The target is a DUF503 domain-containing protein from Bacillota, and the sequence used may cover only one domain of it. The binding site has a helical side, running from Glu67 to Glu78, and a strand side, running from Ile86 to Ile93. Between them they offer acidic groups, nonpolar side chains and backbone groups available for hydrogen bonding.

Target sequence: MYIVYGKIELFLPYCGSLKEKRKVVNSIVDRVRKRFNISIAEAGYHDLWQRTVLGFAAVADGEKKAEMVASVIQETVEGSDDPLEIIAWDVEIVPYHD

Starting binder, a nanobody of 122 residues: QVQLQESGGGLVQPGGSLRLSCAASGFTIRFNIMSWVRQAPGEGREWVSDIQGSEGKTYYADSVKGRFTIARDNVKNTLYLLMDSLKSDDTAVYYCARRINLDKENPLFKYWGQGTQVTVSS

Computed backbone of the complex, before any changes:
Amino acid sequence: MYIVYGKIELFLPYCGSLKEKRKVVNSIVDRVRKRFNISIAEAGYHDLWQRTVLGFAAVADGEKKAEMVASVIQETVEGSDDPLEIIAWDVEIVPYHD
Amino acid sequence: QVQLQESGGGLVQPGGSLRLSCAASGFTIRFNIMSWVRQAPGEGREWVSDIQGSEGKTYYADSVKGRFTIARDNVKNTLYLLMDSLKSDDTAVYYCARRINLDKENPLFKYWGQGTQVTVSS
């Protein structure tokens, strides 16, 4: 059994309100959640229009599935229709011992 | 557990080339920011280059742009630094590191290798 967890910090240069930021964040979160049973949410910079931290955690039954979760999150963020910049990225994939 | 092992350093003449390697174990470089950082004798650590993202976006210090190339092999979990047109000012211990932010003024690193010596002298 594997644990995949981490955080991603984003800069959102074209967000001019918290409402606009929420739309971008929710789009990313919703697309990730459609693919996996995962905890993912905004974890920082809640009051800033152009900054966000997304935190995530999931359990995977194998290392390849844990890698797939990490890949999908990265690709979903990088493939966002809204312009964004990744400014911090920290992801762990760890075995959970018997 | 987590290990970063650099290799490929050595003595080279000005204008020469070297390729540094950094083998990573205990984490996956593909999903993280990987960096080269160097330290010249008697000086502080100087950031050299980063690679990140699914497409391998790269960043360089002004002092090495056009001469150094960072690369990664995600299958071998190995980071590289190709150094061309070497100068005496490039003489340093080169460290491989896992970086967690892109703040230029306050870089944060989670893991460090032990370093490999590069010496450029005539």

Positions count from 1 along these sequences, not by Kabat or IMGT. All structures are predicted, and designs are ranked by a computational score, not by experiment. Each trial edits the best design so far and is compared with it. In the close-ups, old side chains are gray, new ones orange and target residues blue.

## Trial 1: F31T

The binder's Phe31, in CDR1, packed against target residues Glu67, Ala70, Ser71, Val91 and Ile93, and its backbone hydrogen-bonded to the target's Trp89. With threonine there, the prediction gave no reliable pose, and the variant ranked worse. A small, polar side chain probably cannot cover the surface that the ring spanned between helix and strand.

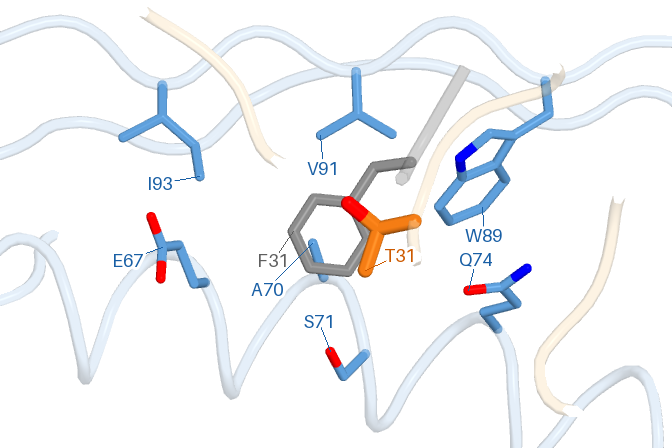
F31T is shown with target residues Glu67, Ala70, Ser71, Gln74, Trp89, Val91 and Ile93. Each close-up shows one of several predicted models, with close polar atoms joined by dashes; only those that persist from model to model count as bonds in the text.

## Trial 2: R30N and L102F

Arg30 in CDR1 hydrogen-bonded to the target's Gln74, while Leu102 in CDR3 packed on the target's Ile87 and paired with its backbone. The variant's placement was uncertain, and it ranked worse. Asparagine may be too short to reach the helix, or phenylalanine too bulky beside the strand, but the two effects cannot be separated.

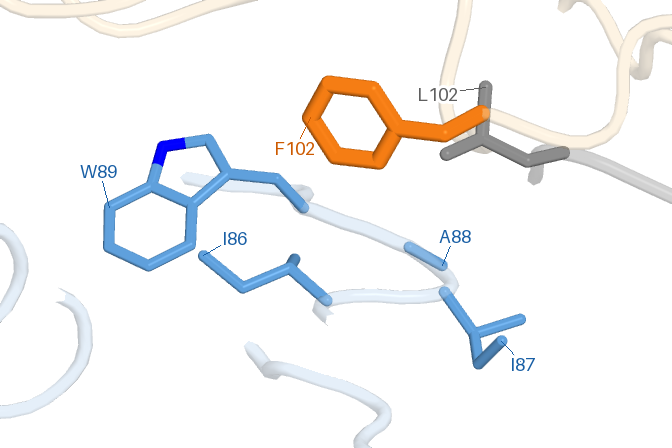
L102F is shown with target residues Ile86, Ile87, Ala88 and Trp89.

## Trial 3: N32Y

Asn32 in CDR1 donated a hydrogen bond to the backbone of the target's Val91. Tyrosine left the binder without a dependable pose, and the design ranked far worse. In this sequence background, the loss of that bond may have gone uncompensated.

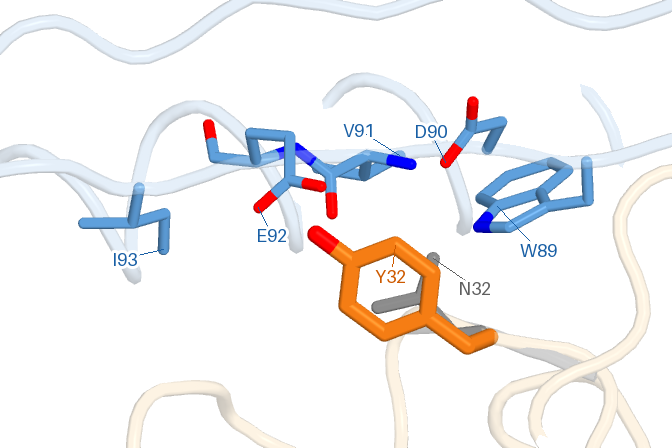
N32Y, laid onto the earlier design's pose, is shown with target residues Trp89 through Ile93.

## Trial 4: R30S and F31I

Arg30 reached the target's Gln74, and Phe31 lay across both helix and strand. Ser30 made no lasting contact, while Ile31 packed only on the target's Ala70 and Ile93 and kept the backbone bond to Trp89. The binder's Thr28 came to rest on the target's Glu67, but Asn32 lost its bond to Val91, and Ser54 its backbone bond to Glu78. The design ranked worse, plausibly because hydrogen bonds were lost on both sides of the site, although neither edit can be singled out.

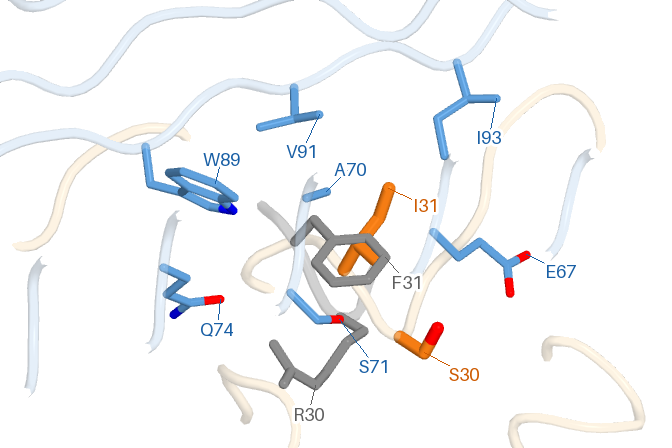
F31I and R30S are shown with target residues Glu67, Ala70, Ser71, Gln74, Trp89, Val91 and Ile93.

## Trial 5: I100Y

Ile100 in CDR3 packed against the target's Asp90. No clear pose emerged with tyrosine, and the variant ranked worse. A large ring may crowd this spot, where the loop runs close to the target strand.

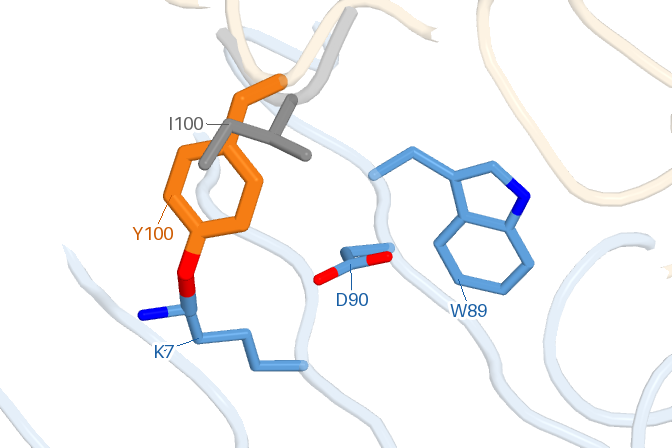
I100Y is shown with target residues Lys7, Trp89 and Asp90.

## Trial 6: N32V, Q52V, S54L and K110N

Asn32 bonded to the target's Val91 backbone, and Gln52 in CDR2 had no regular partner. Ser54, also in CDR2, packed on the target's Gln74 and hydrogen-bonded to Glu78, while Lys110 in CDR3 formed salt bridges with the target's Asp90 and Glu92. The variant could not be placed reliably and ranked far worse. Removing polar anchors from every loop at once is a likely cause.

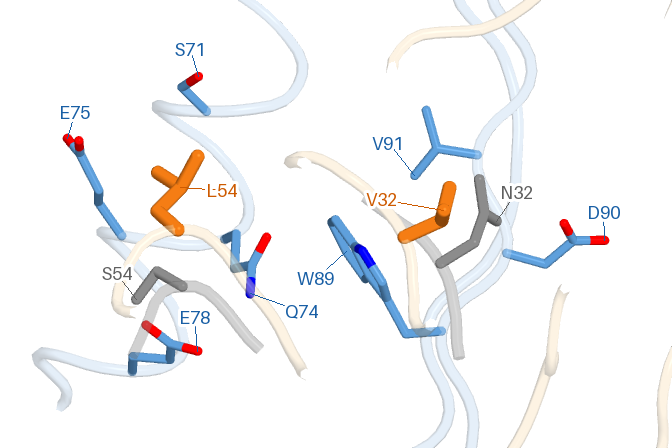
S54L and N32V are shown with target residues Ser71, Gln74, Glu75, Glu78, Trp89, Asp90 and Val91.

## Trial 7: I33V and G53K

Ile33 in CDR1 packed on the target's Trp89, and Gly53 in CDR2 grazed the target's Gln74 and Glu78. The prediction did not settle on a pose, and the design ranked far worse. Valine may give too little cover to the tryptophan, or lysine may not fit where there had been no side chain.

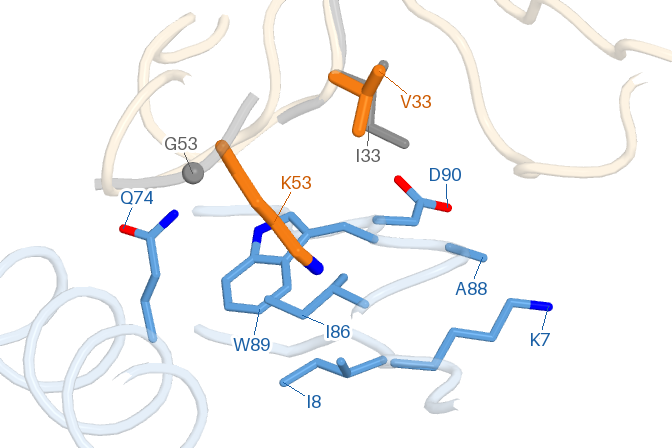
G53K and I33V, laid onto the earlier design's pose, are shown with target residues Lys7, Ile8, Gln74, Ile86, Ala88, Trp89 and Asp90.

## Trial 8: T28R, N32Y, Q52F and I100V

Thr28 in CDR1 and Gln52 had no consistent contacts, Asn32 bonded to the target's Val91 backbone, and Ile100 packed on the target's Asp90. After the edits, Arg28 brushed the target's Glu67, Tyr32 packed on Val91, and Phe52 packed on Ile86 and Trp89. Val100 still rested on the target's Asp90 and added a backbone-to-backbone hydrogen bond with Trp89. The binder's Phe31 lost its packing on Ala70, and Arg98 its salt bridge with Asp90.

The design ranked better and became the running best. Added nonpolar packing and closer backbone pairing with the strand may have outweighed the losses, though no single edit can be credited. N32Y alone had ranked far worse, so its effect appears to depend on the accompanying changes.

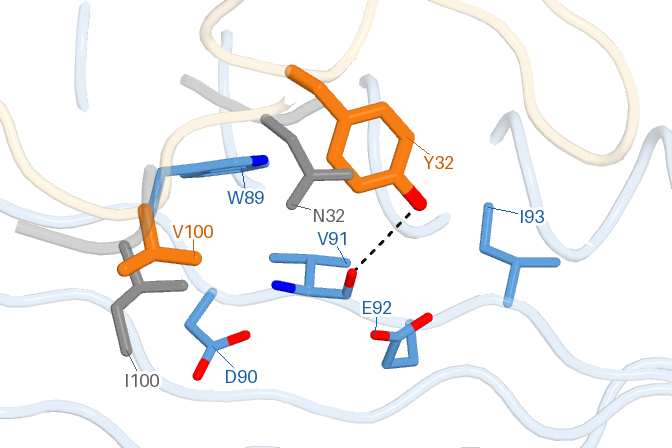
I100V and N32Y are shown with target residues Trp89 through Ile93.

## Trial 9: E55K and F109Y

Neither Glu55 in CDR2 nor Phe109 in CDR3 made steady contact with the target, and the same held for their replacements. The variant ranked better and became the running best. The contacts do not explain this, although a more positive binder might suit such an acidic site.

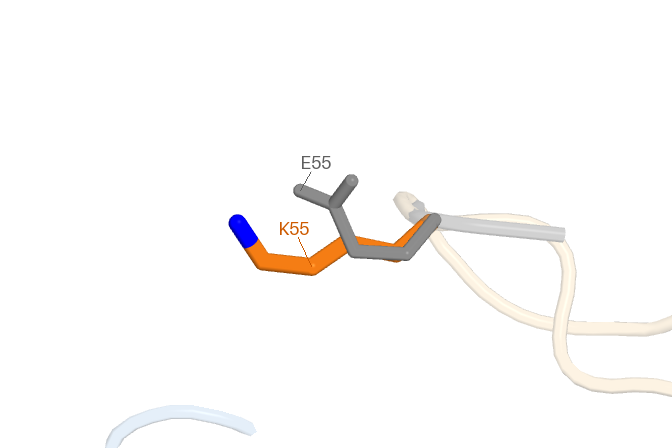
E55K is shown with no target residue close enough to be drawn.

## Trial 10: F31S, S54R, R98E and K110Y

Phe31 now packed on the target's Glu67 and Ser71, and Ser54 hydrogen-bonded to its Glu78. In CDR3, Arg98 formed a salt bridge with the target's Glu92, and Lys110 with both Asp90 and Glu92. The variant had no trustworthy pose and ranked far worse. The edits strip both positive charges from this acidic patch and put a negative one beside it, which probably compounds the changes facing the helix.

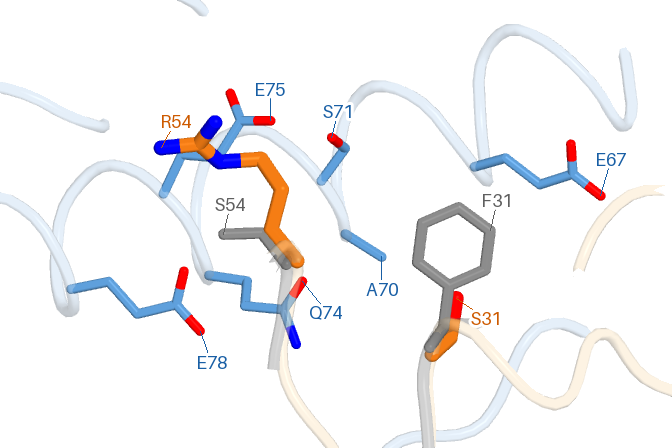
F31S and S54R, laid onto the earlier design's pose, are shown with target residues Glu67, Ala70, Ser71, Gln74, Glu75 and Glu78.

## Trial 11: F31I

Phe31 packed on the target's Glu67 and Ser71, with a backbone bond to Trp89. Isoleucine kept all of these, and the binder's Arg28 now packed on Glu67. The design ranked better and became the running best. A compact nonpolar side chain may let CDR1 settle closer to the helix. The same edit was part of a lower-ranked variant in trial 4, but that one also lacked Arg30 and had a different background.

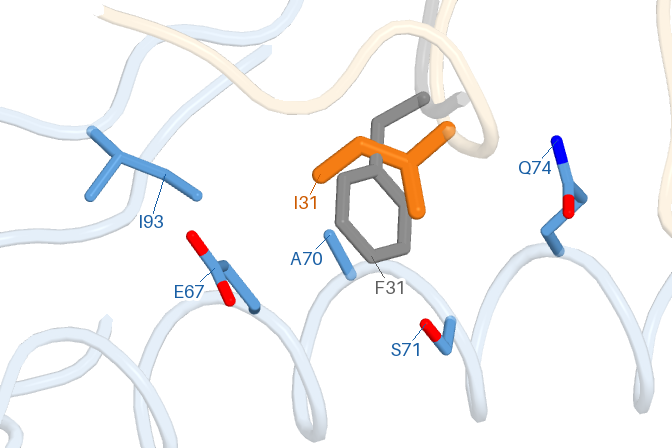
F31I is shown with target residues Glu67, Ala70, Ser71, Gln74 and Ile93.

## Trial 12: R28S, I31F, Y32N and F52N

Arg28 and Ile31 packed on the target's helix, Tyr32 on its Val91, and Phe52 on its Ile86 and Trp89. The variant yielded no convincing pose and ranked far worse, even though Phe31 and Asn32 were the starting residues. Small polar side chains at positions 28, 32 and 52 probably remove too much packing at once.

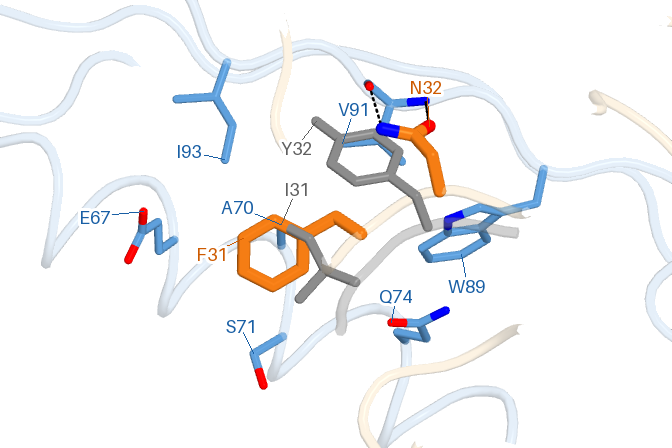
I31F and Y32N are shown with target residues Glu67, Ala70, Ser71, Gln74, Trp89, Val91 and Ile93.

## Trial 13: F52Y, G53S, R99K and D103T

Phe52 packed on the target's Ile86 and Trp89, while Gly53 and the CDR3 residues Arg99 and Asp103 only skimmed the target. Tyr52 kept that packing and also reached the target's Gln74, Ser53 hydrogen-bonded to Glu78, and Lys99 and Thr103 stayed marginal. Elsewhere, Arg30 bonded to the target's Ser71, the Ile31 backbone bonded to Gln74, and Leu102 packed on Ile86. However, Ile31 came off the target's Ser71, and Ser54 lost its bonds to Glu78.

The design ranked worse. Ser53 may have displaced Ser54 as the partner of the target's Glu78, an exchange that the other new contacts apparently did not repay.

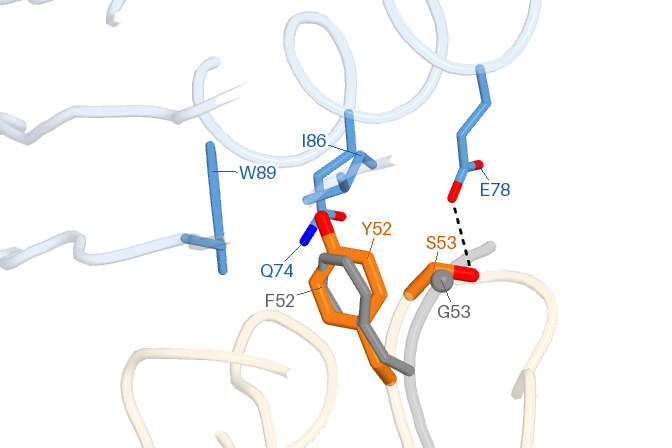
F52Y and G53S are shown with target residues Gln74, Glu78, Ile86 and Trp89.

## Trial 14: R98V

Arg98 formed a salt bridge with the target's Glu92. Valine made no sustained contact, but the binder's Lys110 gained a hydrogen bond to the target's Val91 backbone, and its Tyr111 gained one to Glu92. The variant ranked about the same, leaving the best unchanged. These nearby residues seem able to compensate for the arginine.

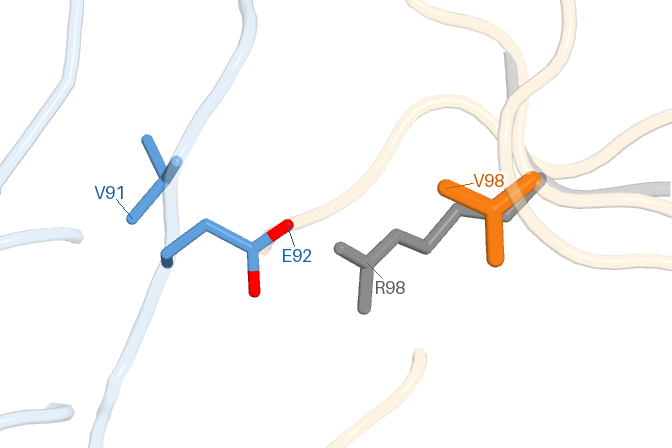
R98V is shown with target residues Val91 and Glu92.

## Trial 15: F52M and S54R

Phe52 packed on the target's Ile86 and Trp89, and Ser54 held its Glu78 through backbone and side chain. Met52 touched only Ile86, while Arg54 packed and formed a salt bridge with the target's Glu75 instead. The design ranked far worse. The new charge pair evidently did not offset the combined loss of Trp89 packing and Glu78 hydrogen bonds.

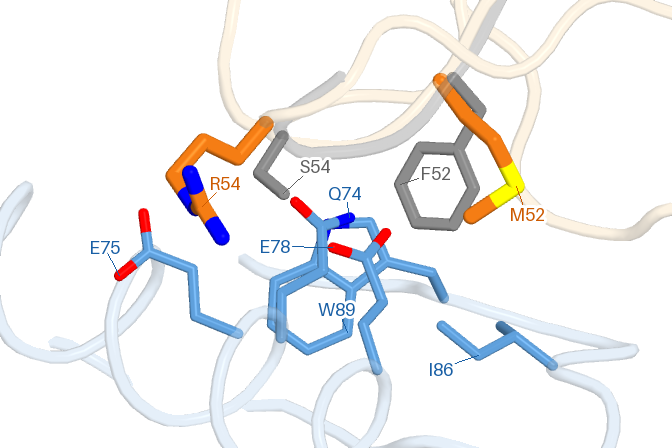
S54R and F52M are shown with target residues Gln74, Glu75, Glu78, Ile86 and Trp89.

## Trial 16: R30Y

Arg30 hydrogen-bonded to the target's Gln74 and formed a salt bridge with Glu75. Tyrosine only grazed the target's Glu67, Ser71 and Gln74. The backbones of the binder's Ile31 and Ser54 picked up hydrogen bonds to Gln74, while Ile31 stopped packing on Ser71. The variant ranked about the same and did not replace the best, perhaps because the backbone bonds stood in for the arginine.

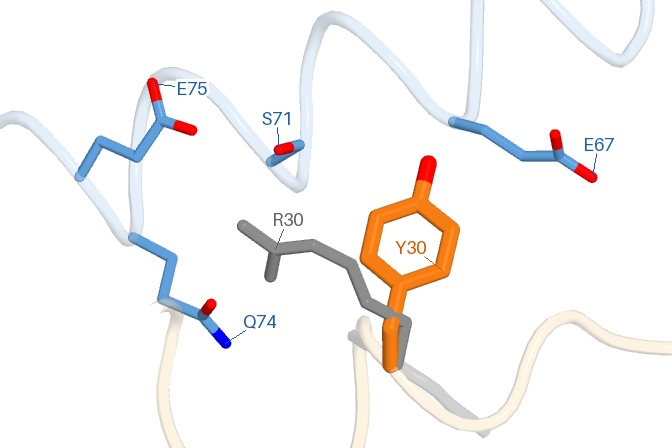
R30Y is shown with target residues Glu67, Ser71, Gln74 and Glu75.

## Trial 17: Y32R and F52R

Tyr32 packed on the target's Val91, and Phe52 on its Ile86 and Trp89. Arg32 kept the Val91 packing and bonded to that residue's backbone, but Arg52 found no stable partner. The binder's Ile31 shifted from the target's Ser71 to Val91, Arg98 gained a salt bridge with Asp90 and a bond to the Val91 backbone, and Ser54 lost its bonds to Glu78. The design ranked far worse. A charged side chain probably suits the Ile86 and Trp89 patch poorly, and the gains along the strand seem not to have covered the loss of the CDR2 contacts.

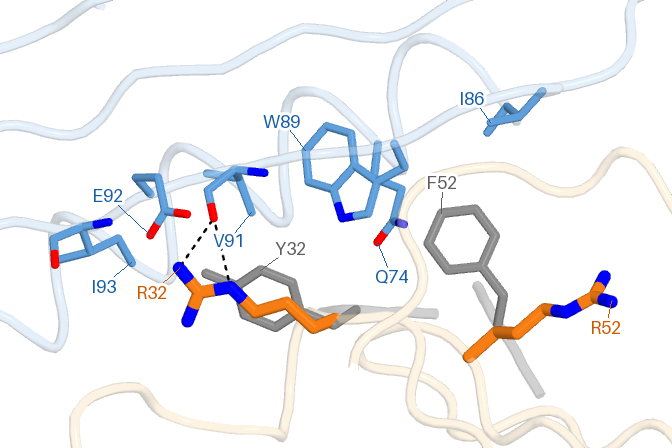
Y32R and F52R are shown with target residues Gln74, Ile86, Trp89, Val91, Glu92 and Ile93.

## Final design

The best design overall came from trial 11 and carries T28R, F31I, N32Y, Q52F, E55K, I100V and F109Y. It ranked far better than the start, and its interface is predicted with confidence.

Final sequence: QVQLQESGGGLVQPGGSLRLSCAASGFRIRIYIMSWVRQAPGEGREWVSDIFGSKGKTYYADSVKGRFTIARDNVKNTLYLLMDSLKSDDTAVYYCARRVNLDKENPLYKYWGQGTQVTVSS

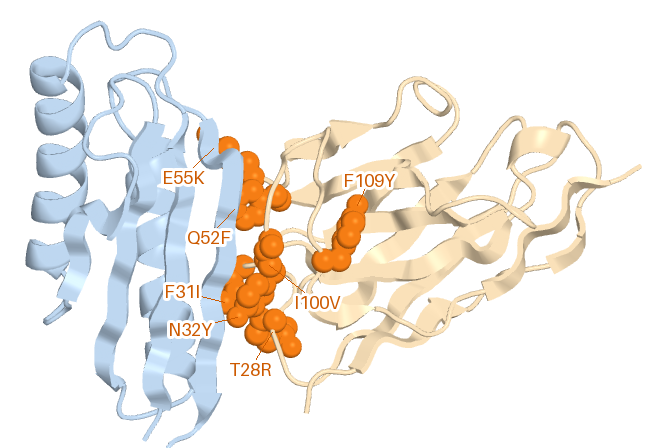
The whole final complex is shown with the target pale blue, the binder pale orange and the side chains that differ from the start as orange spheres.

## What the predictions favor

On the strand side, the predictions favor nonpolar packing together with backbone pairing. The binder's Phe52 covers the target's Ile86 and Trp89, Ile33 also meets Trp89, and Tyr32 rests on Val91. In CDR3, the backbones of Val100 and Leu102 pair with the target's Trp89 and Ile87, Asn101 packs on Ala88, and Lys110 supplies positive charge to Asp90 and Glu92.

On the helical side, they favor a nonpolar residue at binder position 31, with isoleucine ahead of phenylalanine in the later background, and a small hydrogen-bonding serine at 54 facing the target's Glu78. Arg28 adds packing on the target's Glu67. Arg30 and Arg98 both pair with acidic target residues, but each could be replaced alone with little change in rank.

The predictions disfavor a small polar residue at binder position 31 and a large ring at 100. Every variant that replaced Phe52, Gly53, Ser54 or Lys110 also ranked lower, although always alongside other edits. In particular, new contacts elsewhere never made up for losing the bonds between the binder's Ser54 and the target's Glu78.